A methionine juts from a helix of our target, an EthD domain-containing protein, in a site where hydrophobic strand residues meet helices bearing glutamines, histidine and charged side chains. We start with a 63-residue minibinder modelled against this site.

Target sequence: MVLKILIFTNRLPTLTPAEFKNYYETHHMPLIQKISGDDAWLSHTRNYIPRDSDTNTAQLIIGDQDLEFDCVAEVIYRDQEQLQRQMAAVGTSENTRLREEDEERFIERRSVKVVVVESCGGSVGGFGG

Starting binder: MNMTEEEIKAESKYVAKQYEKAKENGDSKEELEKYKDQLFALADKSKDVVFLLKIYALFIITN

Co-folded model of the target and the binder:
């Protein structure tokens, strides 16, 4: 059974949304992939909240209160064993230092939220149906 | 010897409290690493994904 995890992050106050996205994509993701090696997740999808360039508020279609996060990442593991192998790989003292130093450069670490989710749904109008 | 999930969670809560206390007291990196190793060993015994992720979250914020 696959495991799906959502990770909610906020940018540092000193970064624009664009700077946050650029760092996450070009620095942080390659670092985590490197230190995880063959034990990395099955997939890791970042969903960045579009924000107004002047006010930095979320570009909501519906709603009148800003969102409390800048990104929600969807992380999929094949199983619990893969997750545990990655945690062991990234959890060494040296890799912990590298990861934490990198996180300090772009995310507000105190506001990170992580949840395990159950995904329900599927494609309609696909093959046969 | 196989621990039950209840035993794993109880021991993990105890070790996590010792880790947080050691961190607040400014104990050495070696002492903090000892607690991390104990917690990871306990997490490896559990089949409760939510619980083991709470353990990992003490050390690993993002992947």
């Amino acid at each position: 059974m696959v495991l799906k995890i959502l990770i909610f992050t906020n940018r540092l106050p000193t970064l624009t949304p664009a700077e946050f996205k650029n760092y996450y994509e070009t620095h942080h993701m390659p670092l985590i992939q490197k230190i995880s090696g063959d034990d990395a997740w099955l997939s890791h999808t970042r969903n960045y909240i579009p924000r107004d360039s002047d006010t930095n508020t979320a570009q909501l279609i519906i709603g009148d209160q800003d969102l409390e996060f800048d990104c929600v990442a969807e992380v999929i593991y094949r199983d619990q064993e893969q997750l545990q192998r990655q945690m062991a790989a990234v959890g060494t003292s040296e890799n912990t230092r590298l990861r934490e130093e990198d996180e300090e450069r772009f995310i507000e670490r105190r506001s990170v939220k992580v949840v395990v989710v159950e995904s329900c749904g599927g494609s309609v109008g696909g093959f046969g149906g | 010897m196989n621990m039950t999930e209840e035993e794993i969670k109880a021991e993990s809560k105890y070790v996590a409290k010792q880790y947080e206390k050691a961190k607040e007291n400014g104990d050495s990196k070696e002492e903090l690493e000892k607690y991390k190793d104990q917690l990871f060993a306990l997490a490896d015994k559990s089949k409760d994904v939510v619980f083991l992720l709470k353990i990992y979250a003490l050390f690993i914020i993002t992947n």

Every structure and outcome here comes from computation, and none from a measurement at the bench.

That methionine is the target's Met87. The binder's third helix lies against it and the neighboring Leu83, its second helix adds hydrogen bonds, and its tail, residues 60 to 63, reaches toward the target's His28 and His44. Each candidate puts mutations into the parent sequence, meaning the best binder so far, and is judged against it.

With Ile61→Met/Asn63→His, the predicted complex seems about as tightly bound as before. In the parent sequence, Ile61 rests on the target's Val112, while Asn63 hydrogen-bonds to the target's Tyr77 and Gln86. The candidate cannot be placed reliably, so we cannot tell what replaces these contacts. The starting binder stays.

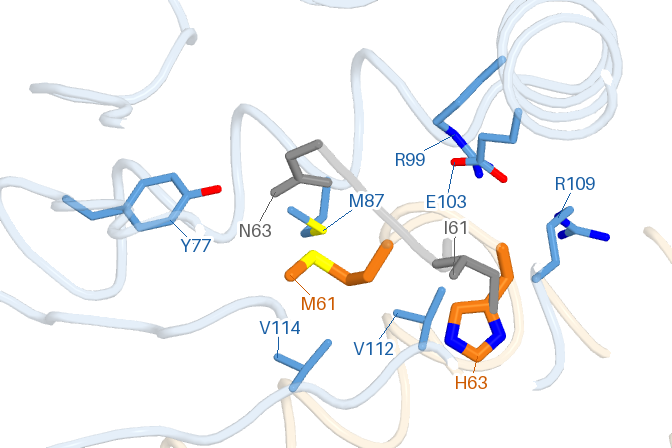
Ile61→Met/Asn63→His laid onto the parent's pose, with old side chains gray, new ones orange, and target residues, including Tyr77, Met87 and Val112, blue. In every panel, a dashed line is a polar contact in that particular model; the description keeps to bonds found in a majority of the models.

The next candidate tries Leu53→Ala/Ile60→Leu, and modelled binding drops. Leu53 had covered the target's Ile5 and Leu83, and Ile60 its Met87, Val90 and Arg99. Alanine removes hydrophobic bulk and leucine moves a branch point, so either might loosen the fit, though the new pose is too uncertain to confirm this.

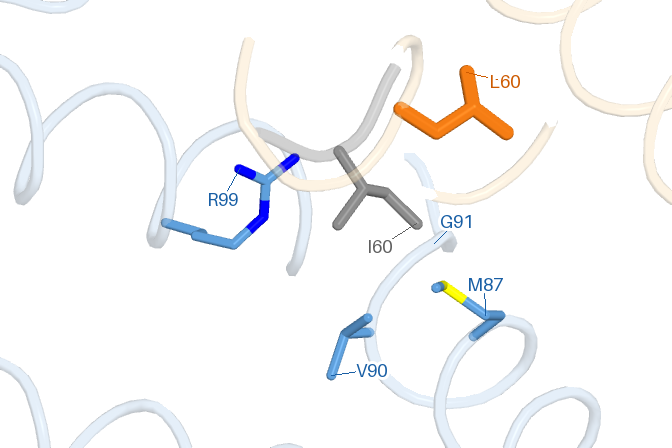
Ile60→Leu beside the target's Met87, Val90, Gly91 and Arg99.

Leu52→Phe/Asn63→Phe leaves the design a far stronger predicted binder. Phe63 gives up asparagine's side-chain hydrogen bonds, keeps the backbone bond to the target's His44, and settles against its Ile5, Ile7 and Met87. On the third helix, Leu52 had touched the target's Gln80 and Gln84, whereas Phe52 meets its Leu83, Gln84 and Met87.

Both rings reach hydrophobic surface, and burying it plausibly outweighs the lost hydrogen bonds, although we cannot divide the credit between them. Both mutations enter the parent sequence.

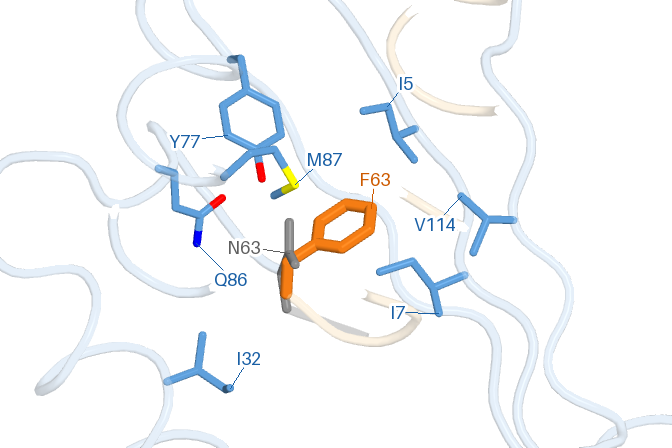
Asn63→Phe among target residues including Ile5, Ile7, Tyr77 and Met87.

It seems that Lys36→Leu/Val49→Leu, placed in this new parent sequence, is highly unfavorable to computed binding. Lys36, on the second helix, had donated a hydrogen bond to the backbone of the target's Gly91, which a leucine side chain cannot do. Val49 had fitted against the target's Leu3 and Gln80, where extra bulk may be awkward. With no dependable pose, both explanations are tentative.

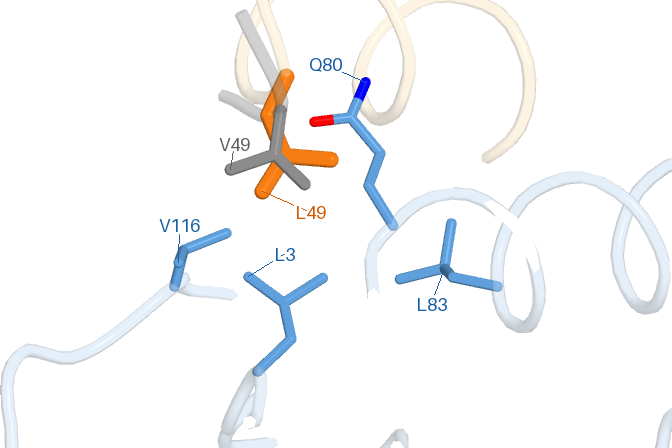
Val49→Leu near the target's Leu3, Gln80, Leu83 and Val116.

Lys47→Asn/Phe59→Leu is predicted to be very unfavorable for binding. Lys47, in the loop before the third helix, only grazes the target's Gln80, and Phe59 only brushes its Arg99 and Glu100. Such light contacts do not explain so large a loss, and the candidate's placement is unresolved.

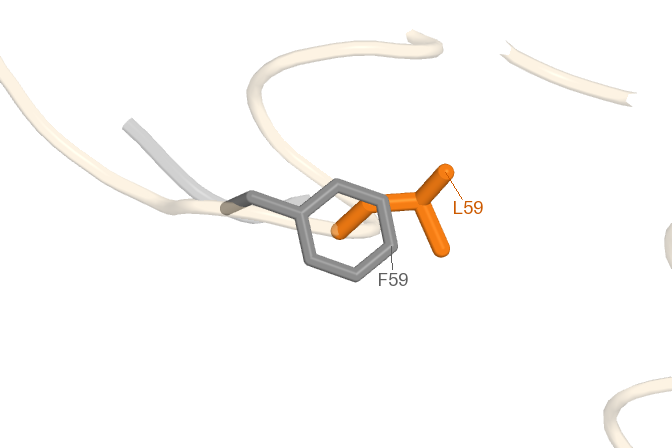
Phe59→Leu, with no target residue near enough to draw.

With Ile60→Asp/Thr62→Lys, the modelled complex seems much more loosely bound. Asp60 forms a salt bridge with the target's Arg109, but abandons isoleucine's hydrophobic contacts and sits near the target's negative Glu100. Lys62 loses threonine's hydrogen bonds to the target's His28 and Glu103 and approaches its positive Arg99 and Arg109. Because this region mixes both charges, an added charge can easily meet repulsion, which may contribute here.

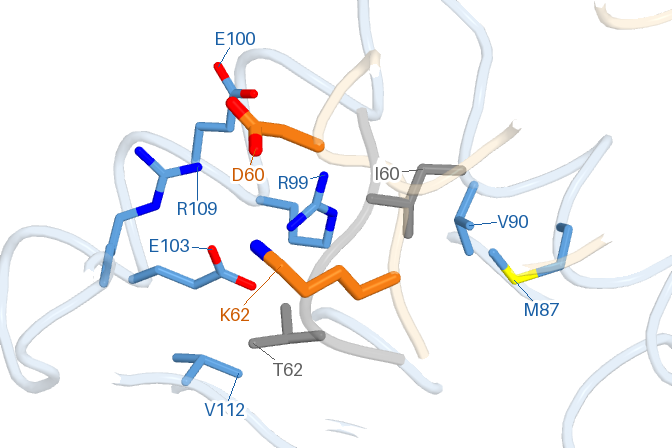
Ile60→Asp/Thr62→Lys among target residues including Arg99, Glu100, Glu103 and Arg109.

Another candidate tries Asp48→His/Ile61→Leu, and binding falls, according to the model. Loop position 48 skims the target's Gln80 before and after, and Leu61 lies against the target's Arg109 and Val112 just as isoleucine did. New hydrogen bonds even appear elsewhere, so the contacts leave this decline unexplained.

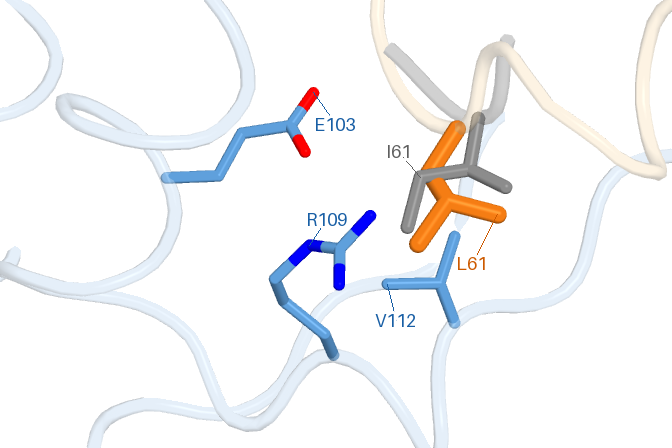
Ile61→Leu beside the target's Glu103, Arg109 and Val112.

Glu33→Gln/Phe63→Leu leaves the design a much weaker binder in the prediction. On the second helix, position 33 loses its hydrogen bond to the target's Ser93. Leu63 moves from the target's Ile5, Ile7 and Met87 to its Glu103, Ile107 and Val112, while the binder's Ile60 comes off the target's Met87 and Val90. The tail appears to have slipped from its hydrophobic seat.

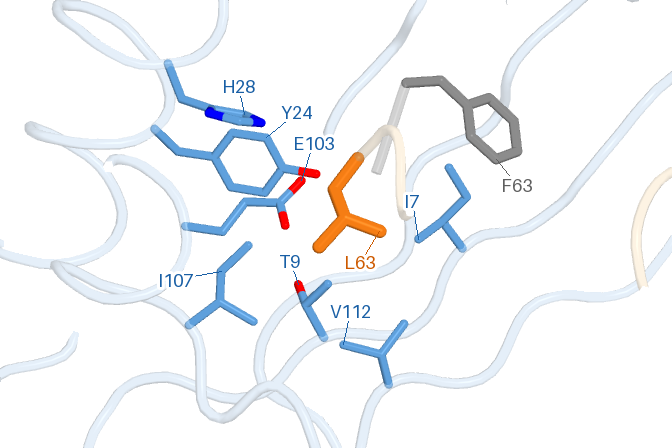
Phe63→Leu with target residues including Ile7, Tyr24, Glu103, Ile107 and Val112.

In the parent sequence, Val49→Ser/Val50→Leu seems unfavorable to modelled binding. Ser49 still touches the target's Leu3 and gains hydrogen bonds to its Gln80, but Leu50 scarcely reaches the target's Val116, where valine sat snugly. Hydrogen bonds must compete with water, so the new ones may not repay the weaker packing.

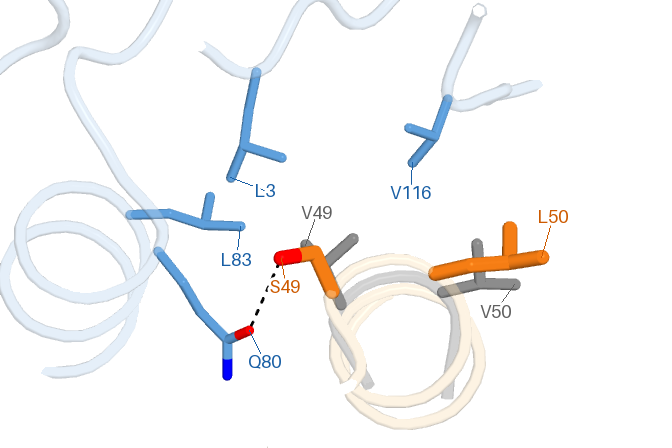
Val49→Ser/Val50→Leu near the target's Leu3, Gln80, Leu83 and Val116.

Ile61→Tyr/Phe63→Leu is strongly unfavorable for predicted binding. This time Leu63 stays with the target's Ile5, Ile7 and Met87 and also meets its Tyr77. Tyr61 keeps the target's Arg109 but loses its Val112, and the binder's Thr62 no longer bonds to the target's His28. Leucine may fill the space less well than a ring, or tyrosine may distort the tail.

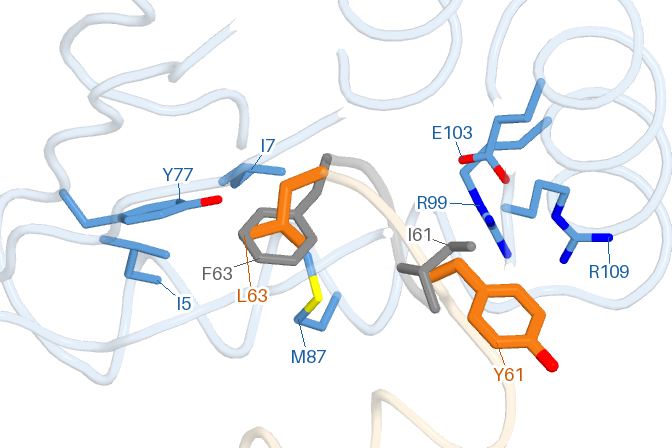
Ile61→Tyr/Phe63→Leu among target residues including Ile5, Ile7, Tyr77, Met87 and Arg109.

With Glu33→Met/Asp44→Val, the computed complex seems more tightly bound. Both mutations lie on the second helix. Met33 trades a hydrogen bond to the target's Ser93 for packing against it. Val44 leans on the target's Gln84, which aspartate hardly reached, and the binder's Ala43 regains a backbone hydrogen bond to that glutamine, lost when the phenylalanines came in. The helix may now sit more comfortably, and both mutations are carried forward.

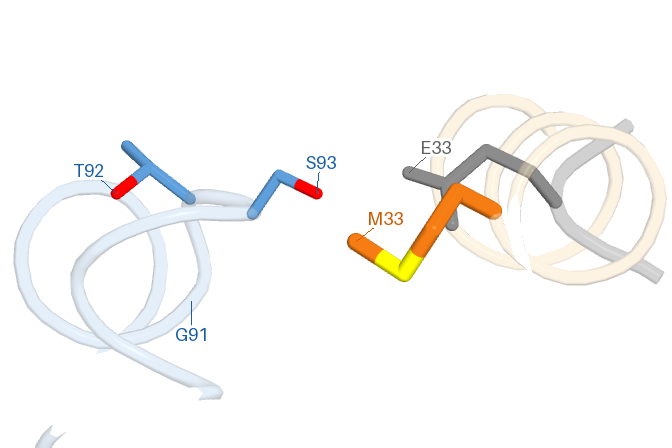
Glu33→Met beside the target's Gly91, Thr92 and Ser93.

Phe59→Tyr/Ile60→Gln is tried next, and predicted binding drops sharply. Tyr59 finds no lasting contact where phenylalanine had faint ones. Gln60 merely skirts the target's Gly91 and Thr96, leaving isoleucine's place on its Met87, Val90 and Arg99. The pose shifts, and the binder's Met33 and Lys36 lose their contacts, suggesting that changes near the tail can unsettle the second helix too.

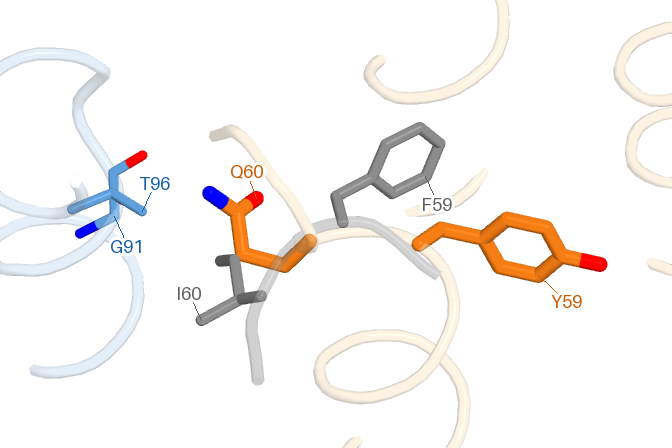
Phe59→Tyr/Ile60→Gln near the target's Gly91 and Thr96, with the old binder laid onto the new pose.

Ile60→Glu/Phe63→Gln leaves a binder that is expected to be far weaker. Both original side chains lay against the target's Met87 and nearby hydrophobic residues. No trustworthy pose emerges, but a loss makes chemical sense, since burying a charge or an amide there would strip away its water with little in return.

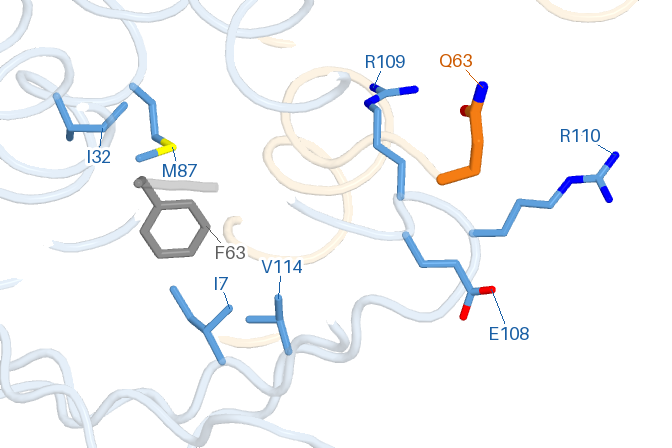
Phe63→Gln laid onto the parent's pose, with target residues including Ile7, Ile32, Met87 and Val114.

It seems that Ile60→Met/Phe63→Leu is very unfavorable to binding in the model. These are the same positions around the target's Met87, and now both replacements are hydrophobic. The pose is again uncertain, but the result suggests that shape matters as well: methionine is more flexible than isoleucine, and leucine lacks phenylalanine's broad face.

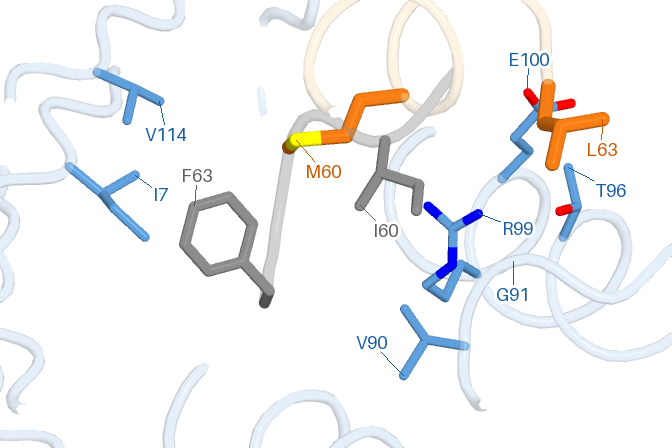
Ile60→Met/Phe63→Leu laid onto the parent's pose, near target residues including Ile7, Val90, Arg99 and Val114.

Met33→Glu/Lys47→Gln is favorable for computed binding. Glu33 restores the hydrogen bond to the target's Ser93, and Gln47 forms one with its Gln80, which lysine only grazed. The binder's Phe40 also comes to rest on the target's Gly91. Both mutations join the parent sequence. Since position 33 is back where it began, the net gain since the phenylalanines arrived belongs to Val44 and Gln47 as a pair.

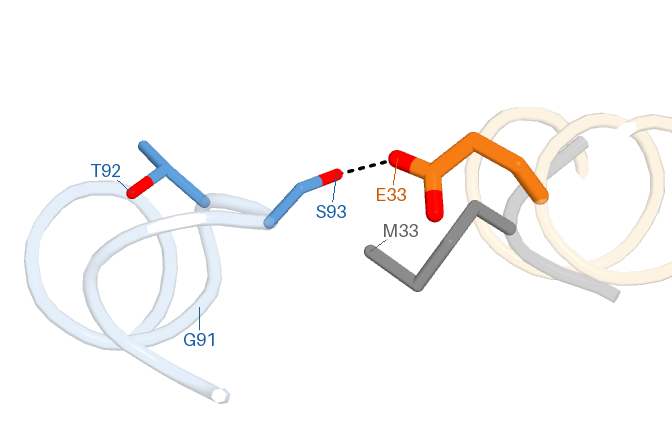
Met33→Glu beside the target's Gly91, Thr92 and Ser93.

With Glu33→Gln/Ile60→Leu, the predicted complex seems far more loosely bound. Glutamine removes the charge from the residue bonded to the target's Ser93, and leucine reshapes the side chain lying on its Met87, Val90, Gly91 and Arg99. Each mutation has appeared in an earlier losing pair, but neither has been isolated, and there is no reliable pose to help separate them.

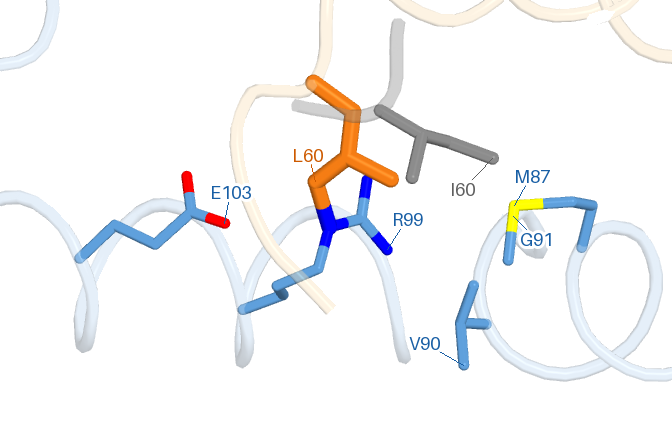
Ile60→Leu with the target's Met87, Val90, Gly91, Arg99 and Glu103.

The next candidate tries Phe52→Val/Leu53→Phe, and modelled binding declines. Phe53 keeps leucine's contacts and extends to the target's Leu3, Tyr77 and Val116. Val52, however, retains little of the ring's hold on the target's Gln80, Leu83 and Gln84, and the binder's Ala43 and Gln47 lose their hydrogen bonds. Broader contact with the strands apparently fails to offset the losses along the target's helix.

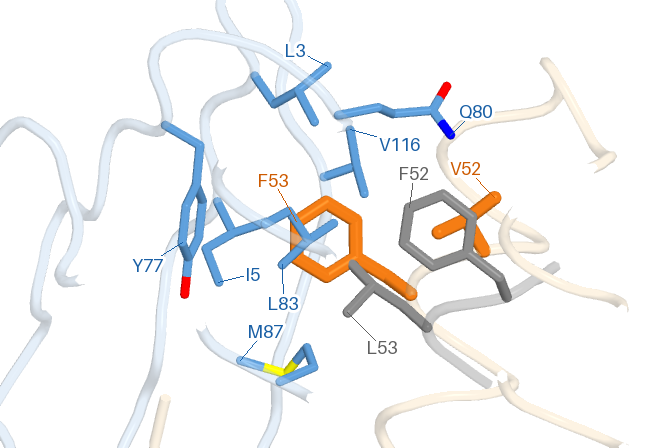
Phe52→Val/Leu53→Phe among target residues including Leu3, Ile5, Tyr77, Gln80 and Leu83.

Tyr56→Ala/Phe63→Leu leaves the design a much weaker predicted binder. Tyr56, on the third helix, had hydrogen-bonded to the target's Gln84 and covered its Met87, which alanine can hardly reach. Leu63 keeps that methionine but loses the target's Ile5 and Ile7. Removing both rings probably leaves the middle of the interface underfilled, and the parent sequence stands.

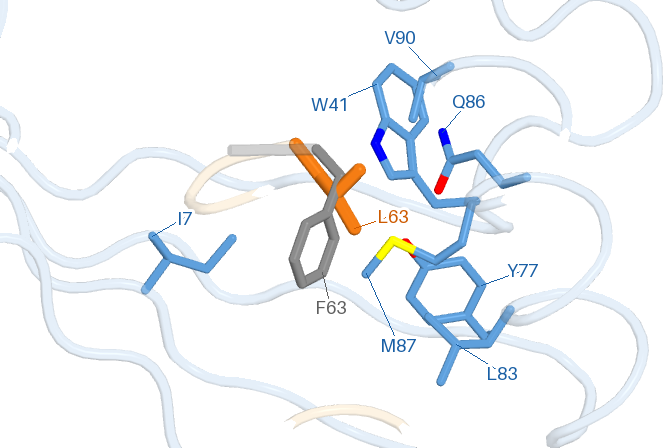
Phe63→Leu with target residues including Ile7, Trp41, Tyr77 and Met87.

The best design overall is the one produced by Met33→Glu/Lys47→Gln. It differs from the start by Asp44→Val/Lys47→Gln/Leu52→Phe/Asn63→Phe, has a confidently modelled interface, and is predicted to bind far better.

Final binder: MNMTEEEIKAESKYVAKQYEKAKENGDSKEELEKYKDQLFALAVKSQDVVFFLKIYALFIITF

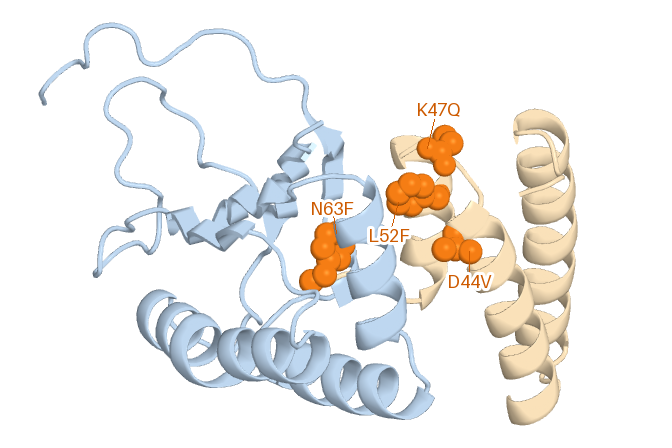
The whole final complex, with the target pale blue, the binder pale orange, and side chains that differ from the start as orange spheres.

For this target, the predictions favor closely fitting hydrophobic side chains around its Met87. In the binder's tail, that means phenylalanine at 63, reaching the target's Ile5 and Ile7, and isoleucine at 60, against its Val90. Every candidate that replaces either fares worse, even with conservative substitutions, though always with a second mutation present. Between them, the favored design keeps Ile61 on the target's Val112 and a small, polar Thr62 bonded to its His28 and Glu103.

On the binder's third helix, the predictions favor aromatic rings at 52 and 56 and leucine at 53, together covering the target's Leu83, Gln84 and Met87, with compact valines at 49 and 50. Around that core, they favor the binder's Val44 against the target's Gln84, and hydrogen bonds from the binder's Glu33, Lys36 and Gln47 to the target's Ser93, Gly91 backbone and Gln80, respectively. They argue against shrinking the aromatic residues, adding charges to the tail, or giving up hydrophobic packing for a new hydrogen bond or salt bridge.